# Side-chain changes in a minibinder against a Rhodococcus protein

The target was an AMP-binding enzyme C-terminal domain-containing protein from Rhodococcus.

Target sequence: MVGRPEDALLYKGYTVDPQELEQLLLSRRGILDAVVVGRSVLGVGEMPVAFVVADAAESVTAEELIAFVAAAVPPYKKVREVVFVDELPLSPRGTVLRSALRDRLNEAHPEQSTEK

Starting binder sequence: SLEERRDRAKDEYVRYVQELARSLGDPEARRAALRRLEELVRSLPFDSERERFRYERSARRLRLRALRRERRARAAAAQ

Predicted structure:
């Protein structure tokens, strides 16, 4: 198996590697951590969403980060939404609990096939 | 074999992570565990740069969490 990243996203029929986007975000000054997960959207697939821990001493906006990524990747790889968090949910081993982040997205966007 | 070395090194990483978790409230033990994790990550015979990146990120995340906990402890002591 080659080229299949952990948690690969399927966006409009394209495979998007979250780690590529995370590395790009981390290359920017003021970003302490970044994790990209997919939000399920009818007719689209998995929309890339970045959860970002920013350095409090730095001023950075979601719009700036979205534009930063958009300038460096093809359109189908763009980060579509940025959510700033104080800290990421971690396992005892220090891995990010991506399911917790995806659950948070489903709660924030009930129109995304979330049952009420 | 190289595969066996990798498996032993990954098991050792888990052991040091468990030591870090048990070191709550003991800054010297935390720093020692973090130092051991950093040394281990540098020496790990990773299969790929992708795998190395994941371990480096996990170790960094544990360090950031430890620093945040120290800041909170100092702030609480100053009140």
């Amino acid at each position: 198996m080659v080229g299949r990243p952990e948690d690969a996203l399927l966006y409009k029929g394209y495979t998007v590697d979250p780690q590529e986007l995370e590395q790009l975000l981390l290359s920017r000054r003021g970003i302490l951590d970044a994790v990209v997960v997919g939000r399920s959207v009818l007719g689209v697939g998995e929309m890339p969403v970045a959860f970002v821990v920013a350095d409090a001493a730095e001023s950075v906006t979601a719009e700036e980060l979205i534009a930063f990524v958009a300038a460096a990747v093809p359109p189908y790889k763009k980060v579509r939404e940025v959510v700033f968090v104080d800290e990421l949910p971690l396992s005892p081993r220090g891995t990010v609990l991506r399911s917790a982040l995806r659950d948070r997205l489903n709660e924030a966007h009930p129109e995304q096939s979330t049952e009420k | 074999s190289l595969e066996e070395r990798r498996d032993r090194a990954k098991d050792e990483y888990v052991r040091y992570v468990q030591e870090l978790a048990r070191s709550l409230g003991d800054p010297e033990a935390r720093r020692a565990a973090l130092r051991r994790l950093e040394e281990l990550v540098r020496s790990l015979p990773f299969d790929s740069e992708r795998e190395r990146f994941r371990y480096e990120r996990s170790a960094r995340r544990l360090r950031l969490r430890a620093l945040r906990r120290e800041r909170r402890a100092r702030a609480a002591a100053a009140q």

All structures were computer models, and all effects on binding were predicted from them rather than measured.

## 1. V17F/R57S/R60I/L64F

Introduced into the binder, V17F/R57S/R60I/L64F severely compromised predicted affinity relative to the starting baseline. In the binder's third helix, R57 had formed a salt bridge with target D33, while R57 and R60 had hydrogen-bonded to the target backbone at A34 and L32, respectively. The changes removed both arginines and added bulk near target R93 and L32. The variant could not be placed reliably, leaving the cause unresolved.

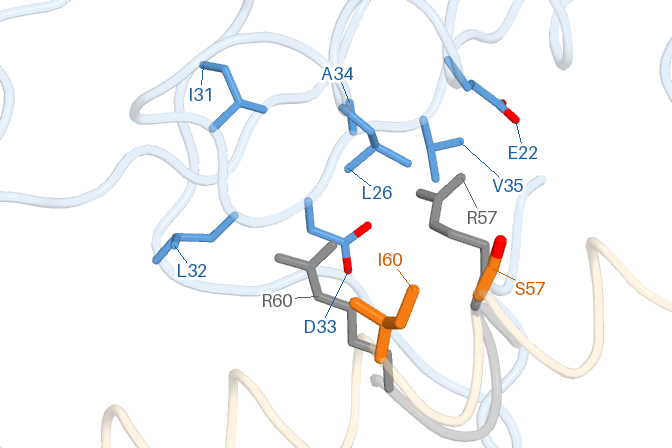
R57S and R60I near target L26, L32, D33 and A34, with old side chains gray, new ones orange and target residues blue. Only one of the repeated predictions is pictured each time, with dashes for its possible hydrogen bonds; the text counts only contacts that most of the models share.

## 2. R50L/R68S

The R50L/R68S variant was predicted to bind about as well as the baseline and was not kept. Salt bridges to target D17 and E87 gave way to L50 packing against target M1 and S68 hydrogen-bonding to the backbone of target D86. Either the bridges contributed little or new contacts compensated.

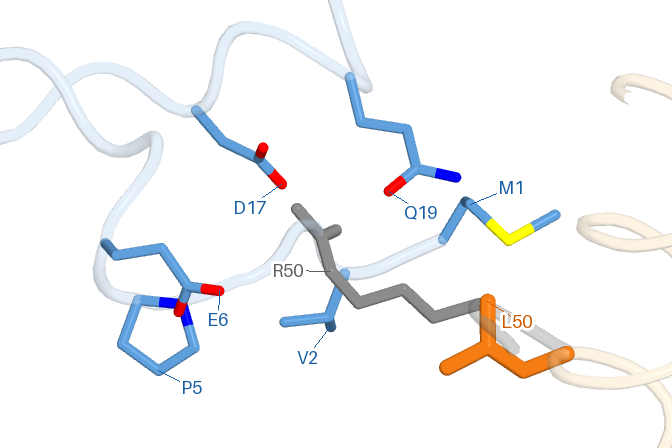
R50L with target M1, P5, D17 and Q19.

## 3. V14R/L62E

There was reason to expect much weaker binding from V14R/L62E. Binder V14 and L62 had both rested against target R93, with L62 also meeting G94. No dependable complex emerged, but charged groups plausibly suited this packing poorly, and R14 may have repelled the target arginine.

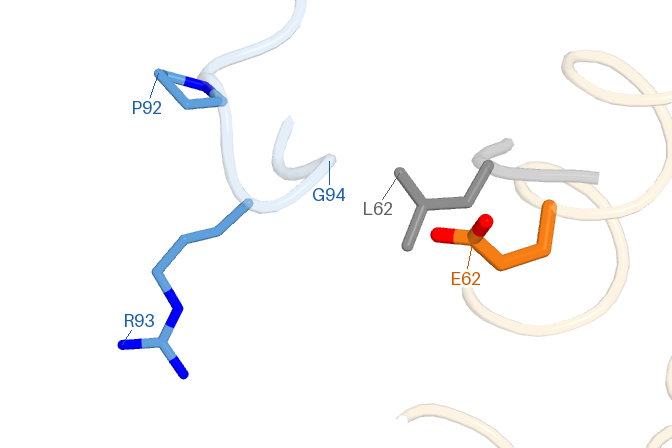
L62E beside target P92, R93 and G94.

## 4. R50E/R57K/R61V/R68Y

With R50E/R57K/R61V/R68Y, computed affinity fell sharply. The replaced arginines had paired with target D17, D33 and E87, and R61 had also lain against target L90 and V96. Withdrawing so much positive charge from an acidic surface was a likely liability, although the binding mode was too uncertain to confirm this.

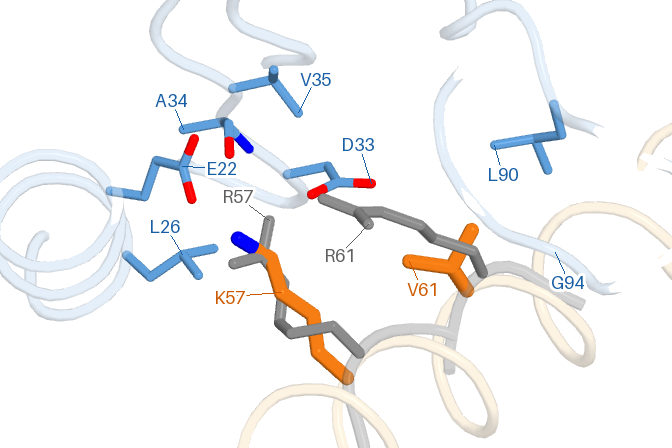
R61V and R57K, superimposed on the baseline pose, near target L26, D33 and L90.

## 5. R54E

The modelled grip of the R54E variant neither tightened nor loosened, and the baseline stood. Binder R54 had formed a salt bridge with target E6; E54 instead hydrogen-bonded to target Q19 while approaching the like-charged E22. Tolerance of a charge reversal suggested that the original bridge was dispensable.

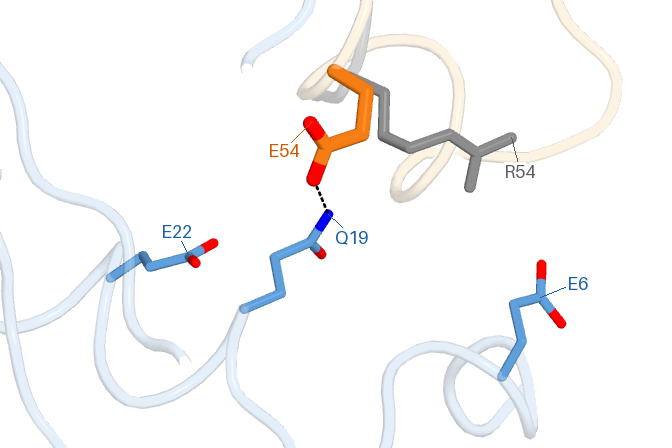
R54E among target E6, Q19 and E22.

## 6. Y13D/F53S/R57D/R61K

In the computational screen, Y13D/F53S/R57D/R61K was predicted to weaken binding greatly. Binder F53 had covered Q19, Q23 and L26 on a target helix, a surface too broad for serine. R57D also put an acid where an arginine had paired with target D33. With no trustworthy arrangement for the variant, these effects could not be separated from those of Y13D and R61K.

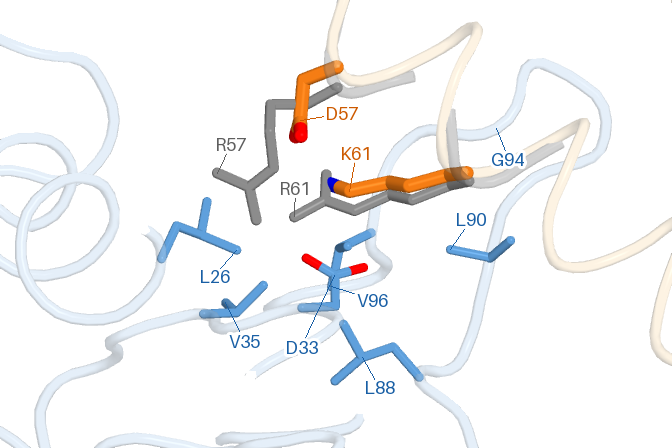
R61K and R57D, superimposed on the baseline pose, near target L26, D33, L90 and V96.

## 7. R50Y/R61K

Introducing R50Y/R61K left predicted affinity badly compromised. Binder R61 had combined a salt bridge to target D33 with packing against L90 and V96. Lysine retained the charge but lacked arginine's reach and flat guanidinium group. The earlier tolerance of leucine at binder position 50 cast suspicion on R61K, though the complex was poorly defined and the bulky tyrosine might also have interfered.

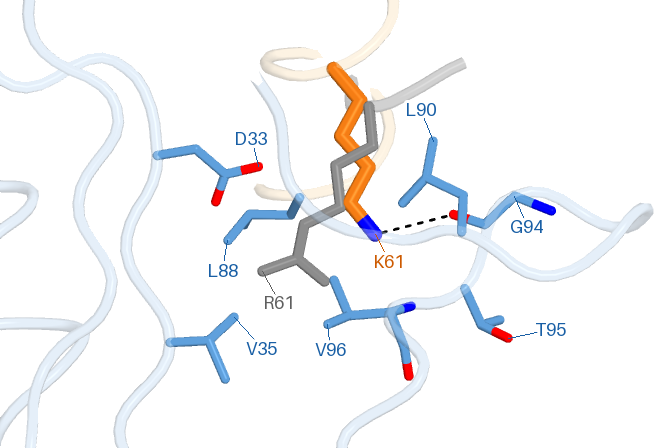
R61K with target D33, L90 and V96.

## 8. Y13D/R57S

The Y13D/R57S variant was expected to bind about as avidly as the baseline and was set aside. Binder Y13 had only grazed target R93, whereas R57 had engaged target L26, D33 and A34. Neither replacement made a lasting contact. However, binder R60 took over the packing against L26 and the bridge to D33, a possible rescue that had been unavailable in the first variant.

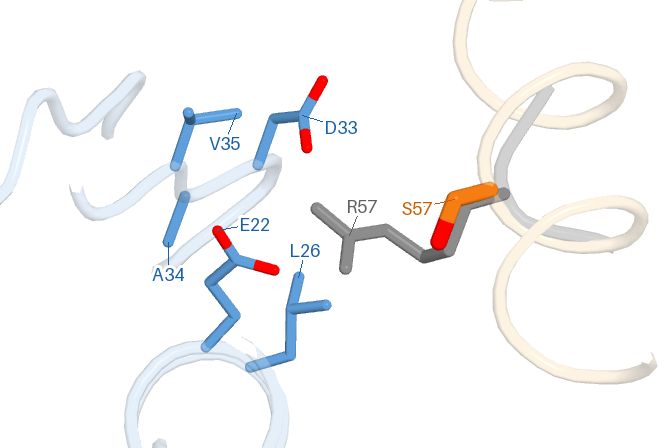
R57S near target L26, D33 and A34.

## 9. S58M

The calculations gave reason to expect stronger binding from S58M, which became the baseline. Serine at this third-helix position had touched only target G94; methionine reached R93 as well. Its long, flexible, nonpolar side chain probably buried more of the target loop.

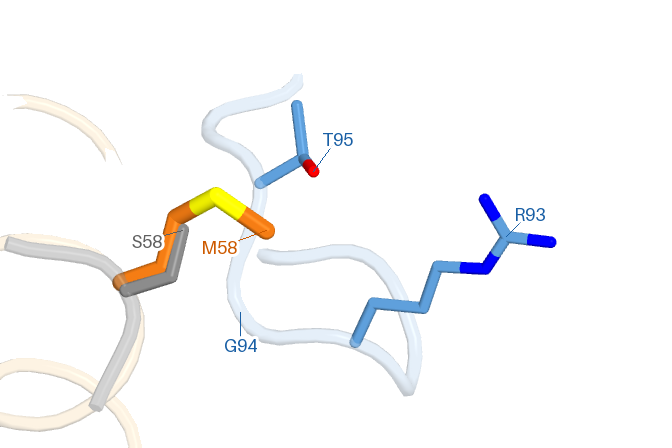
S58M beside target R93, G94 and T95.

## 10. R50V/R57H

When the binder was modified by R50V/R57H, its predicted affinity dropped steeply. V50 met target V2 and H57 still touched target L26, but the salt bridges from these positions to D17 and D33 disappeared, as did binder F53's contact with target Q19. Each arginine had been replaceable in another variant, so either the combined loss or these particular substitutes may have been responsible.

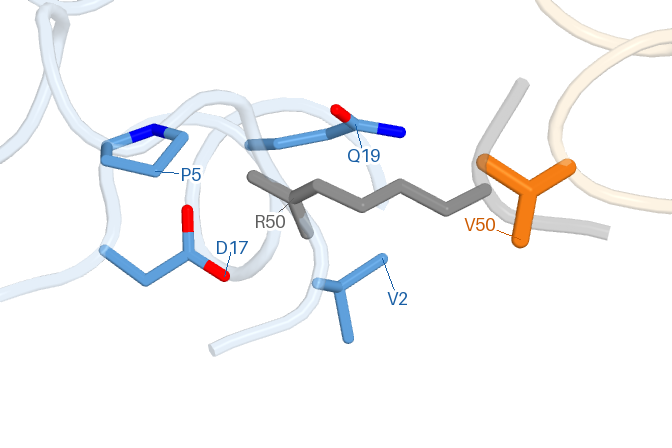
R50V with target V2, P5, D17 and Q19.

## 11. R50G/F53S/M58Q/R65L

The computed grip of the R50G/F53S/M58Q/R65L variant loosened markedly. G50 and S53 lost their hold on the region around target Q19. Q58 exchanged methionine's packing for a hydrogen bond to the backbone of target R93, while L65 preserved contact with target L90. The binder shifted, and its R57 no longer bridged to target D33, suggesting that the smaller side chains had removed an anchor.

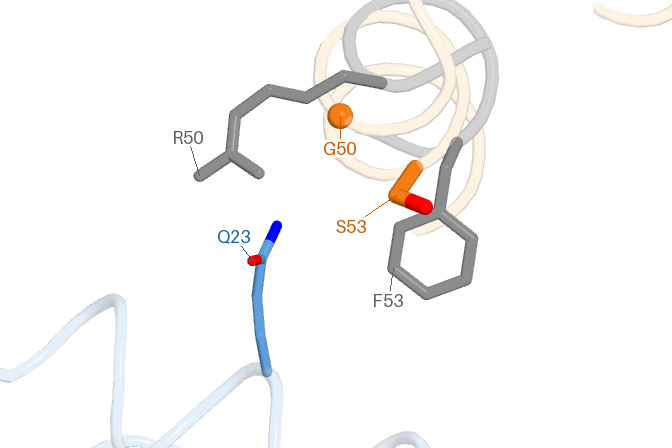
R50G and F53S near target Q23, with the baseline binder superimposed on the new pose.

## 12. E12R/L24G

E12R/L24G was predicted to strengthen binding and was carried forward. Binder position 12 lay in the first helix and position 24 in a loop. Neither touched the target consistently before or after, so the contacts did not explain the gain.

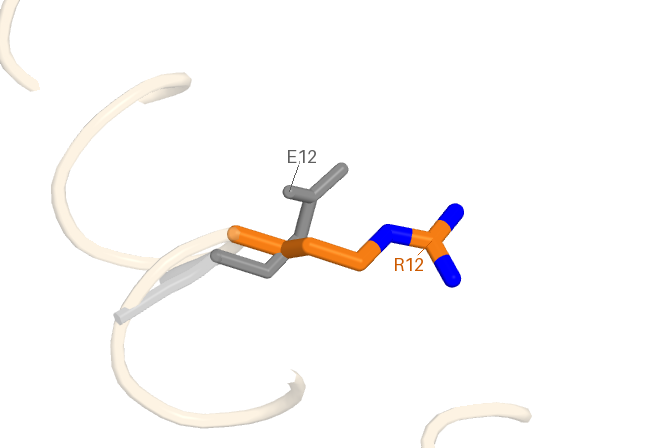
E12R, with no target residue near enough to be drawn.

## 13. Y13W/R61Q

Once introduced, Y13W/R61Q greatly reduced modelled affinity. In the baseline, binder Y13 both lay against target R93 and hydrogen-bonded to its backbone; W13 kept only the bond. Q61 replaced the salt bridge to target D33 with a hydrogen bond and lost V96, while binder M58 lost contact with R93. The result again pointed toward a need for arginine at position 61, without isolating it.

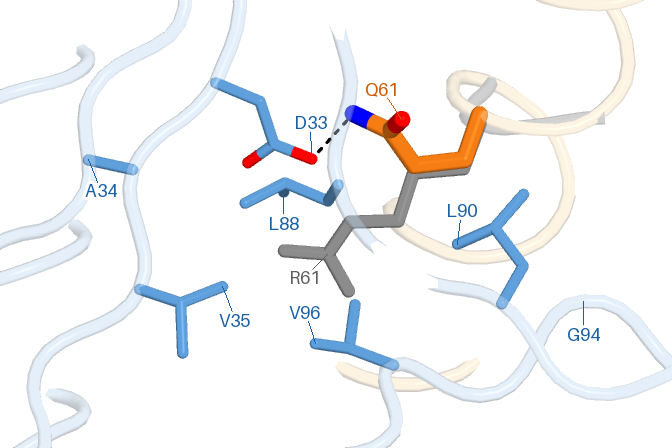
R61Q with target D33, A34, L90 and V96.

## 14. V17A

The V17A variant was predicted to bind about as well as the baseline and was not adopted. Valine and alanine alike merely brushed target P92 and R93 from the binder's first helix, so trimming the side chain apparently sacrificed little.

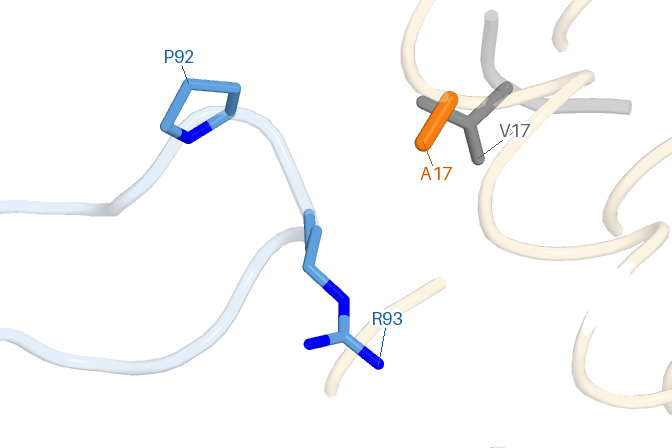
V17A beside target P92 and R93.

## 15. S23A/L44M/R57M/A66S

Stronger binding was expected from S23A/L44M/R57M/A66S, which became the baseline. Of these binder positions, only 57 steadily touched the target. Methionine preserved packing against target L26, a suitably nonpolar partner, while giving up the bridge to D33 and a hydrogen bond to the L32 backbone. Binder R60 took up that bond, R50 gained one to target Q19, and V17 settled against target R93. These adjustments may have helped, but no single change could be credited.

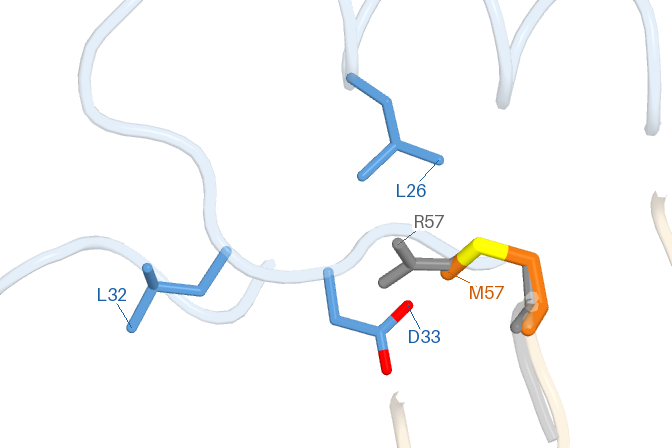
R57M near target L26, L32 and D33.

## 16. Y13F/V17M/F53N/R54M

The screen predicted far weaker binding for Y13F/V17M/F53N/R54M. Lacking tyrosine's hydroxyl, binder F13 lost both its hydrogen bond and its packing at target R93. Binder V14 also lost R93, although M17 stayed against it. N53 retained target Q19 but gave up Q23 and L26, and M54 scarcely reached Q19. Poorer coverage of the target's loop, its helix or both could have explained the decline.

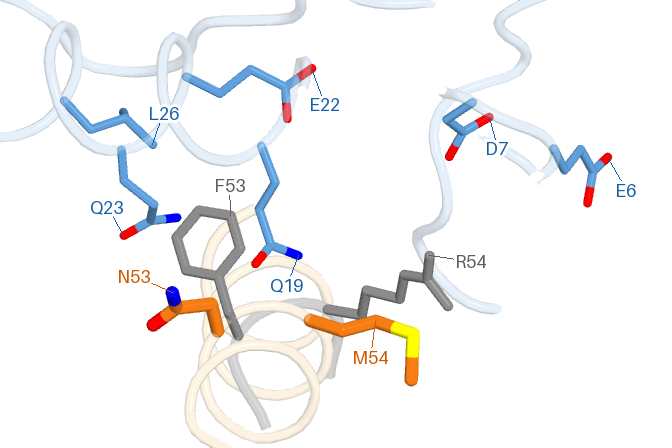
F53N and R54M near target Q19, E22, Q23 and L26.

## The best design and what the predictions favored

The best design was variant 15, which carried E12R/S23A/L24G/L44M/R57M/S58M/A66S and was predicted to bind far better than the starting binder.

Final sequence: SLEERRDRAKDRYVRYVQELARAGGDPEARRAALRRLEELVRSMPFDSERERFRYEMMARRLRLRSLRRERRARAAAAQ

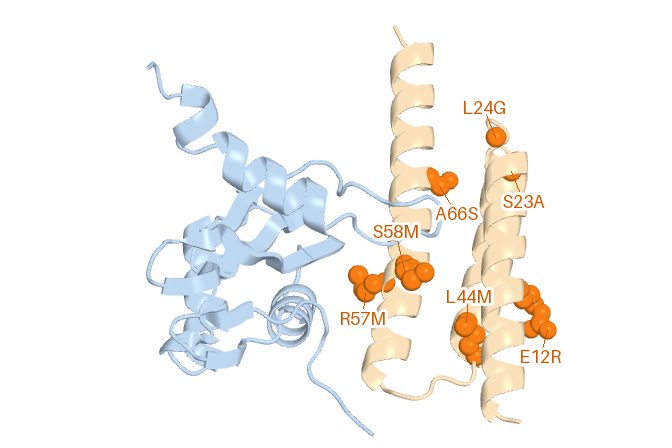
The final complex, with the target pale blue, the binder pale orange and side chains that differ from the start as orange spheres.

The predictions favored close packing around target R93 and G94, supplied by binder Y13, V14, M58 and L62. Methionine at 58 was the only improvement isolated by a single change. Tyrosine at 13 added a backbone hydrogen bond in later designs, though it had been replaceable earlier. The models also appeared to favor arginine at binder position 61, spanning target D33, L90 and V96, and phenylalanine at 53, covering target Q19, Q23 and L26. Every variant that replaced either fared far worse, always with other changes present.

Binder positions 17, 50, 54 and 68 accepted some substitutions, and position 57 could exchange its charge for methionine against target L26 with R60 nearby. The predictions argued against charging positions 14 and 62 together, placing small polar residues at 53, substituting even lysine at 61, or stripping away the salt bridges at 50 and 57 together.